# Fitting a minibinder to a helix and its neighboring strand

This site posed a problem of mixed chemistry. On the target, a DUF1893 domain-containing protein from Tissierellia, nonpolar and charged side chains shared one helix, with aromatic residues on a strand and loop nearby. A binder had to cover the greasy patches without stranding charges away from water. Every structure and every effect on binding described here was computed, and none was measured.

Target sequence: MMDIELAKRYLEEKRLAIAVVKDGKLIFRSQDRGIKPMYILASQMKEQIKGSSVADRVIGKAAAMLSIYLEVKEVYGKLMSNKAVEILLENNIPYSYDDLSPYIENRDRTDICPVEKIALKAQTPEEFLAHLKEFLGY

Starting 82-residue binder: NPSPSALKNKPTAADRKELVAVYREFEDKATPKQQKIVFEVFPIYAGALTNPGKEGRALAKKGYTIEELLEKFVEELKRRLQ

This is the structural model for those sequences.
Amino acid sequence: MMDIELAKRYLEEKRLAIAVVKDGKLIFRSQDRGIKPMYILASQMKEQIKGSSVADRVIGKAAAMLSIYLEVKEVYGKLMSNKAVEILLENNIPYSYDDLSPYIENRDRTDICPVEKIALKAQTPEEFLAHLKEFLGY
Amino acid sequence: NPSPSALKNKPTAADRKELVAVYREFEDKATPKQQKIVFEVFPIYAGALTNPGKEGRALAKKGYTIEELLEKFVEELKRRLQ
Repeated sequence: MMDIELAKRYLEEKRLAIAVVKDGKLIFRSQDRGIKPMYILASQMKEQIKGSSVADRVIGKAAAMLSIYLEVKEVYGKLMSNKAVEILLENNIPYSYDDLSPYIENRDRTDICPVEKIALKAQTPEEFLAHLKEFLGY
Repeated sequence: NPSPSALKNKPTAADRKELVAVYREFEDKATPKQQKIVFEVFPIYAGALTNPGKEGRALAKKGYTIEELLEKFVEELKRRLQ
């Protein structure tokens, strides 16, 4: 079984928000919705995550930029945004999704998610990560 | 893994960047109403290069070269944005 298919299986069967598989092993999991799990990976586990396959319930531009920074092998989003597709395609990261949306909205669907607004303004994954650190208060 | 693209030639990194550049050019010039159309068309043509999605796979099976696909992308955007 390919790592991405295993990651998708863990995501669904264990009701996770994110599952990361490398060399046939689940190396990271979280039920925390939002960008914080990927921020933890980017800030603390970059070398461990390099070459892994990521399944996440929601992949917007923010998660895509962090996936590029982490040098992941492949990404699946149950929901993916057009902006995520754009930068994953440009950076040659294989991607798949169940559903597509132009943008990732906030929880009440009145505006674009605040983290996505930060990602939309950033030119590089490194720039985004610096802004995200500040936004999260670290 | 997604299946390889069914296009007549294999897409390069430069081909992917060109598709994205075309998308950005149209998105930047689009009115809010036109942006909806750009958002609908882009993932189909991206999918023809990278094989996610039923519509992208169907488009890829028409046997275009990458150059023809990029030309069709521009033509479809122009047609729908009239």

The binder's first helix lay along the target helix, contacting K83, E86, L89 and E90 and reaching loop residue N92. Its second helix ran from target N82, P102 and Y103, past V85, L89 and L100, to strand residue Y95. The following binder loop touched target Y95 and Y97. Each step made two swaps in the running best, initially the starting design, and was compared with it.

## Step 1: K17M and F42P

With K17M and F42P, predicted binding was far weaker. No reliable pose emerged. Binder K17 had only grazed target E90, whereas F42, in the second helix, had covered target V85, E86 and L89. Proline removes that ring and a backbone hydrogen-bond donor, making it the likelier cause.

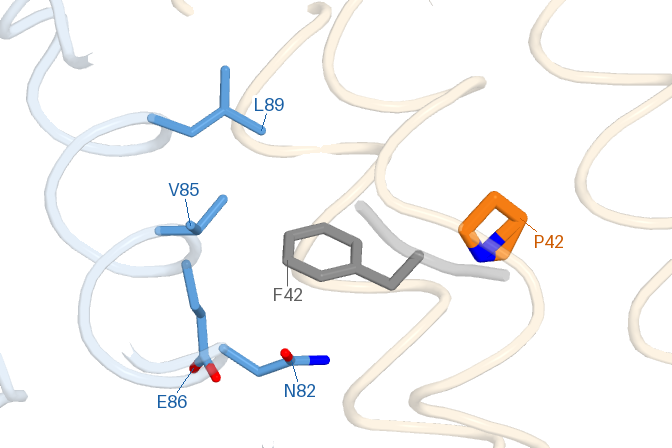
F42P laid onto the earlier pose near target N82, V85, E86 and L89, with the old side chain gray, the new one orange and target residues blue. Here and below, any dashes link polar atoms that lie close in one sampled model; the text counts only contacts that most of the models share.

## Step 2: E27Q and F39R

The calculation disfavored E27Q with F39R. Neutralizing binder position 27 removed an awkward approach to target E86, but also the salt bridge to K83. R39 kept the backbone hydrogen bond to target N82 and contact with P102, yet lost Y103. Binder T50 also loosened against target Y95. Either swap could have contributed.

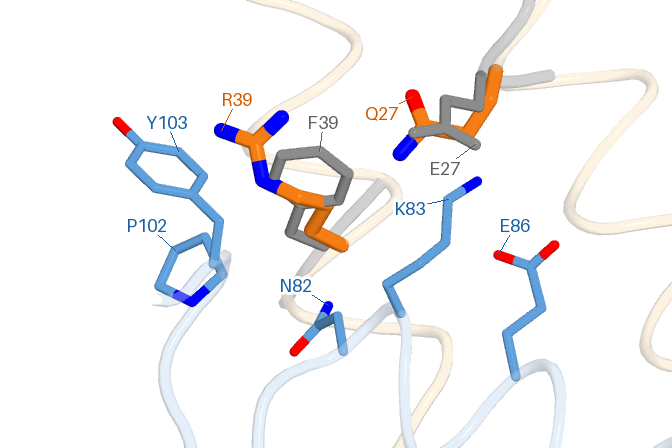
F39R and E27Q with target N82, K83, E86, P102 and Y103.

## Step 3: V20Y and G47M

Predicted binding fell sharply with V20Y and G47M. The complex could not be placed with confidence. Binder V20 had sat against target L89 and E90, while G47, on the other helix, skimmed Y95. Both swaps added considerable bulk, so crowding was a plausible explanation.

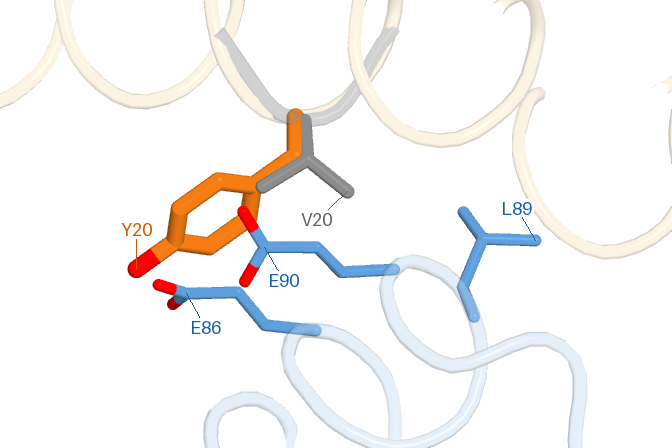
V20Y laid onto the earlier pose beside target E86, L89 and E90.

## Step 4: S5A and P52Q

S5A and P52Q left predicted binding essentially unchanged. Binder position 5 stayed clear of the target. In the loop, Q52 kept touching target Y95 and added a hydrogen bond to its backbone, but gave up Y97. Binder T50 lost its own hold on Y95, so gains and losses may have canceled.

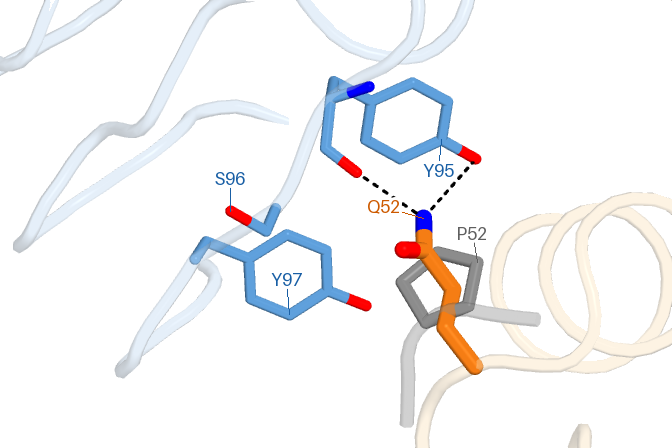
P52Q with target Y95, S96 and Y97.

## Step 5: E18K and P43V

Predicted binding was reduced by E18K with P43V. Binder position 18 had no lasting target contact, and V43 met target L100 as proline had. Nearby, binder F39 shifted toward target N82 and L100, losing its backbone hydrogen bond to N82 and its contacts with P102 and Y103. That rearrangement may have been the cost.

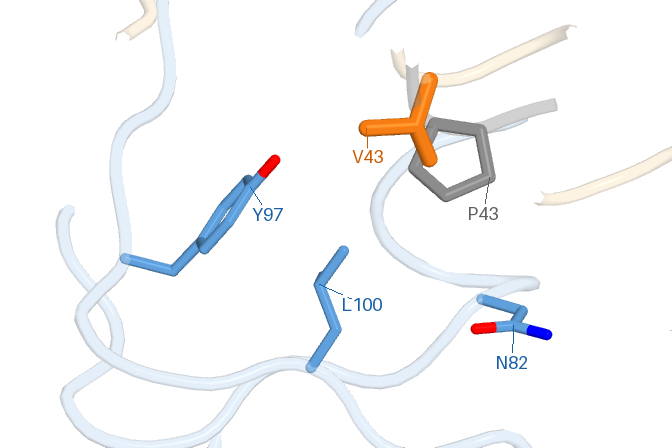
P43V with target N82, Y97 and L100.

## Step 6: S3K and R16K

The calculation favored S3K with R16K, and this became the running best. Binder position 3 remained off the interface. K16, in the first helix, did what arginine had done, lying against target L89 and hydrogen bonding to N92. Its neighbor K17 now leaned on target E90. The slimmer lysine may have let the helix settle, although the swaps were not separated.

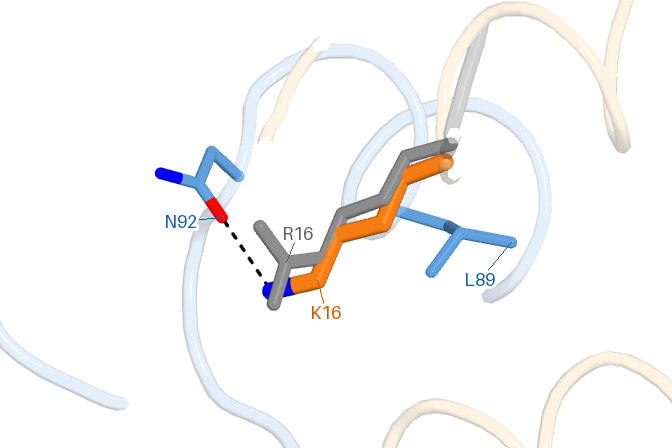
R16K with target L89 and N92.

## Step 7: K16R and F42Y

K16R and F42Y made predicted binding much weaker. R16 kept target L89 and N92, though binder K17 came away from E90. Y42 still touched target V85 and E86 and gained a hydrogen bond to the E86 backbone, but lost L89. Satisfying the hydroxyl may have drawn the ring off its nonpolar seat.

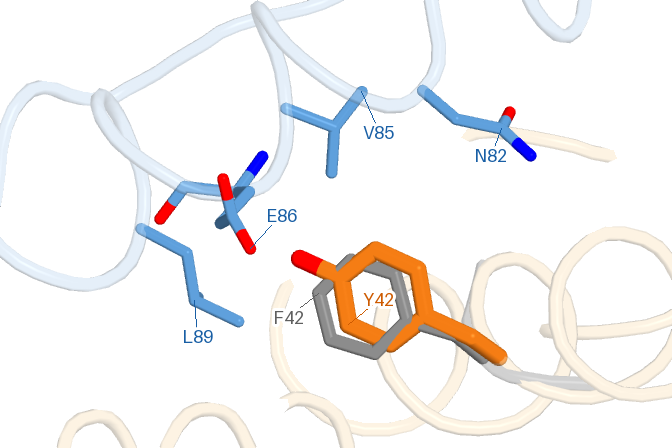
F42Y with target N82, V85, E86 and L89.

## Step 8: A13L and P43Y

The pair A13L and P43Y was strongly disfavored by the calculation. It yielded no dependable arrangement of the chains. Binder A13 had rested against target N92, and P43 against L100. Both were compact residues in direct contact, and either larger replacement might have held the surfaces apart.

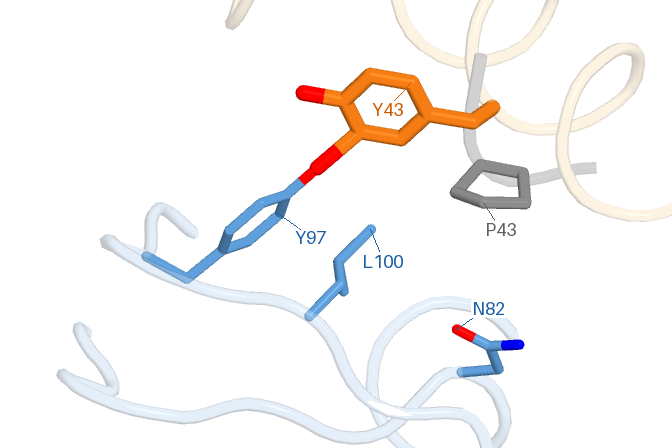
P43Y with target N82, Y97 and L100.

## Step 9: V20Y and T50L

For V20Y with T50L, predicted binding was greatly reduced. The pose was again uncertain. Binder V20 had nestled among target E86, L89 and E90, and leucine could not reproduce the hydrogen bond from T50 to target Y95. Y20 had now accompanied large losses with different partners, suggesting too little room for a ring there.

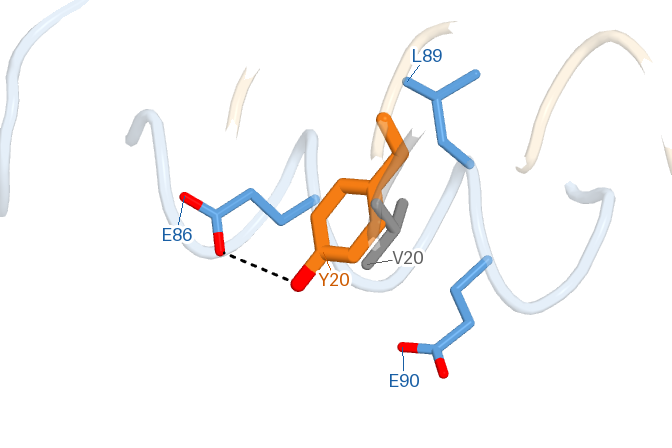
V20Y with target E86, L89 and E90.

## Step 10: K16R and L19Q

Predicted binding was weaker with K16R and L19Q. The contacts did not explain it: binder R16 retained target L89 and N92, and Q19 brushed L89 as leucine had. A polar amide may have suited that nonpolar neighborhood poorly, or the return to arginine may have undone some of step 6.

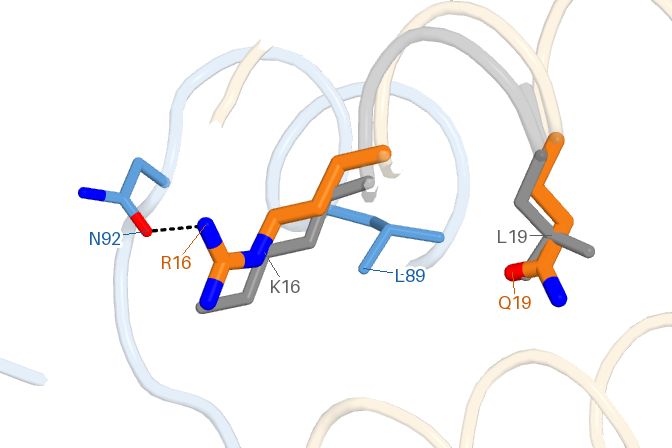
K16R and L19Q with target L89 and N92.

## Step 11: F26W and P52T

F26W and P52T improved predicted binding and were carried forward. Binder position 26 made no sustained target contact with either ring. P52 had by now touched only target Y95, whereas T52 reached both Y95 and Y97 and hydrogen bonded to the Y95 backbone. Unlike Q52 earlier, it made that bond without dislodging binder T50, which may explain the difference, though W26 could have helped indirectly.

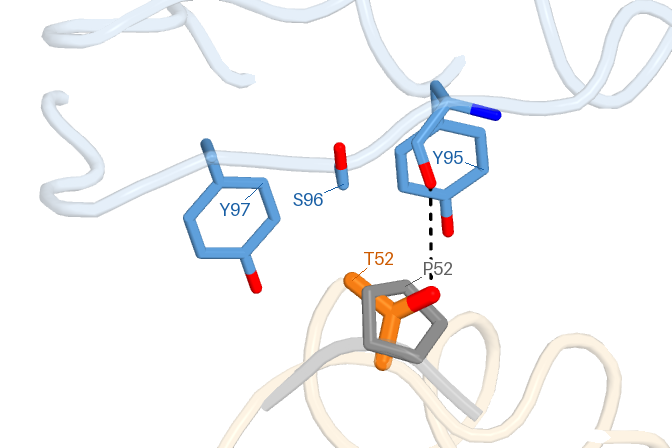
P52T with target Y95, S96 and Y97.

## Step 12: A13N and K16P

A large drop in predicted binding followed A13N and K16P. Binder N13 lost alanine's contact with target N92. P16 still touched target L89 but could not hydrogen bond to N92, and probably strained the first helix. Binder N1 also left target M2.

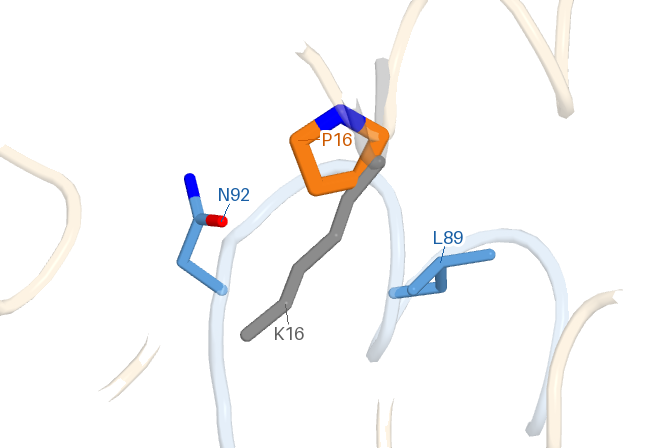
K16P with target L89 and N92.

## Step 13: W26F and P43V

With W26F and P43V, predicted binding was about the same, and the running best stood. Binder F26 stayed off the target, and V43 kept L100. Binder K17 gained a hydrogen bond to the target E90 backbone, while the binder lost contacts from N1 to target M2 and V20 to E86, and the E27 salt bridge to K83. Valine thus seemed tolerable here, so the loss in step 5 may have depended on E18K or the earlier background.

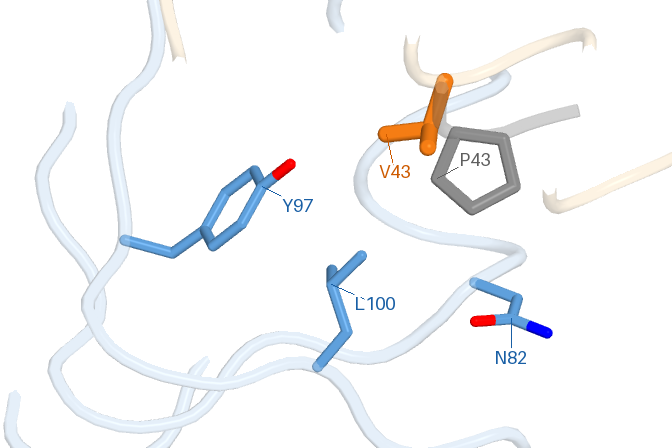
P43V with target N82, Y97 and L100.

## Step 14: R24K and G53A

The calculation showed no real preference for R24K with G53A, and neither was kept. Binder R24 had formed salt bridges to target E86 and E90. Lysine, with its smaller charged head, bridged only to E90, though it still lay against E86. In the binder loop, A53 made firmer contact with target Y97 as T52 lost it.

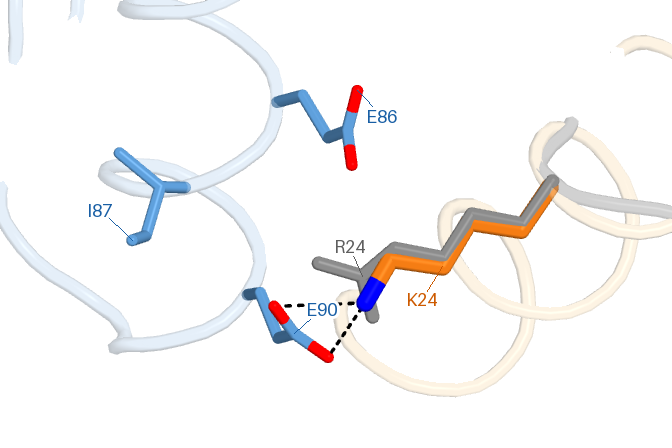
R24K with target E86, I87 and E90.

## Step 15: L19M and T50V

Predicted binding was stronger with L19M and T50V, giving a new running best. Binder M19 settled against target L89, which leucine had only brushed, perhaps because methionine is longer and more flexible. V50 kept threonine's branched shape and its contact with target Y95, without the hydrogen bond. Binder N1 left target M2, and T52 left Y97. Better nonpolar packing plausibly outweighed these losses, but neither swap was tested alone.

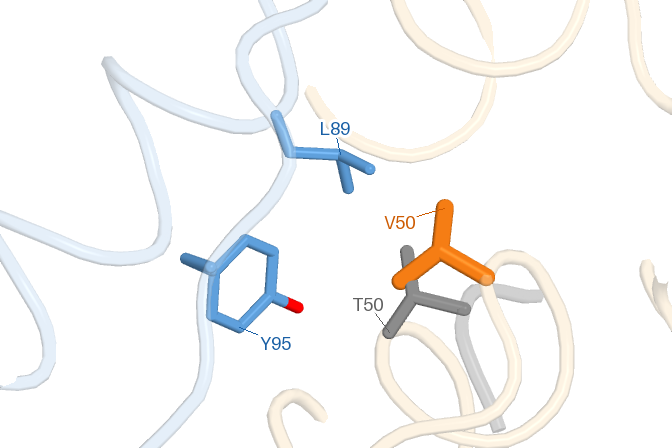
T50V with target L89 and Y95.

## Step 16: P2K and P43E

P2K and P43E weakened predicted binding substantially. Binder K2 gained a salt bridge to target E74, but E43 put a carboxylate against the nonpolar L100, probably at a cost in hydration. Binder F39 moved toward target L100, losing Y103 and its backbone hydrogen bond to N82, and M19 slipped off target L89.

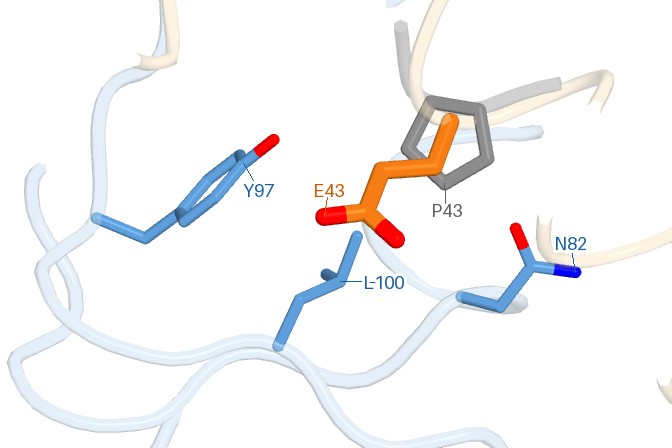
P43E with target N82, Y97 and L100.

## Step 17: Y23R and F42Q

The calculation heavily disfavored Y23R with F42Q. No trustworthy pose remained. Binder Y23 had lain against target E86, and F42 across V85, E86 and L89. Arginine might in principle pair with E86, but replacing both rings with flexible polar chains probably stripped the center of its packing.

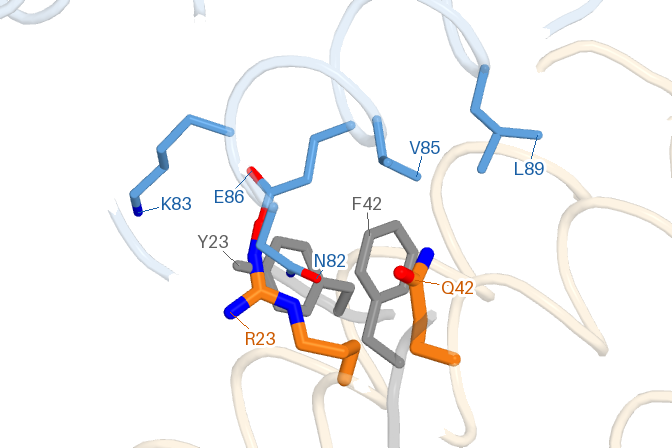
F42Q and Y23R with target N82, K83, V85, E86 and L89.

## Step 18: M19V and A46W

Predicted binding was far weaker for M19V with A46W. The binder's placement became uncertain. Valine was probably too short to replace binder M19 against target L89. A46, in the second helix, had lightly touched target V85, L89 and Y95, and that space may have been much too small for tryptophan.

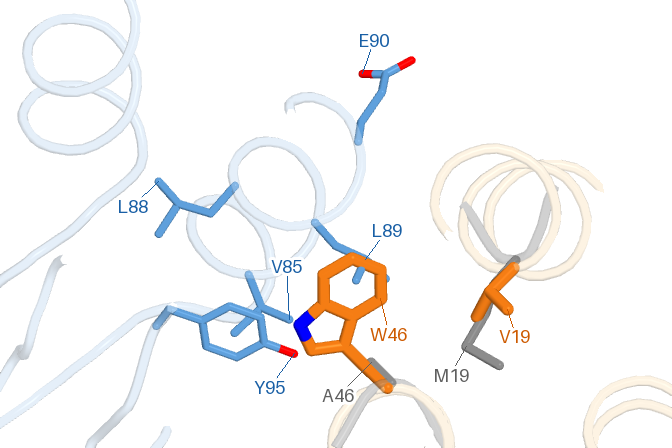
A46W and M19V laid onto the earlier pose near target V85, L88, L89, E90 and Y95.

## The resulting design

The best design came from step 15 and carried S3K, R16K, L19M, F26W, T50V and P52T. Its predicted binding was far stronger than the start's, with a confidently modeled interface.

Final sequence: NPKPSALKNKPTAADKKEMVAVYREWEDKATPKQQKIVFEVFPIYAGALVNTGKEGRALAKKGYTIEELLEKFVEELKRRLQ

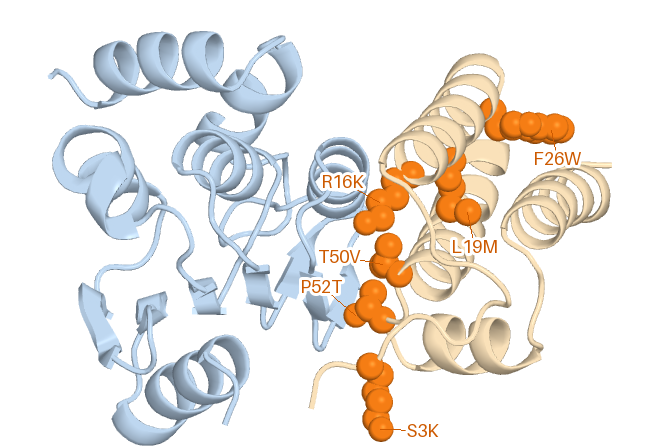
The final complex, with the target pale blue, the binder pale orange and side chains that differ from the start as orange spheres.

## What this target wants

The predictions favored a close nonpolar fit around target V85 and L89, supplied by phenylalanine at binder position 42, methionine at 19 and compact valine at 20, with Y23 against target E86. At the margins they favored designs with binder F39 against target P102 and Y103, its backbone bonded to N82, a small nonpolar residue at 43 facing L100, and valine at 50 against Y95.

Polar groups in the favored design had matching partners: binder K16 with target N92, R24 with E86 and E90, E27 with K83, and T52 with the Y95 backbone.

Since swaps came in pairs, the cautions are inferences. The predictions argued against bulk at binder positions 13, 20, 43, 46 and 47, proline at 16 or 42, added polarity at 42, and a charge facing target L100. A new hydrogen bond or salt bridge did not rescue designs that lost their packing around target L89.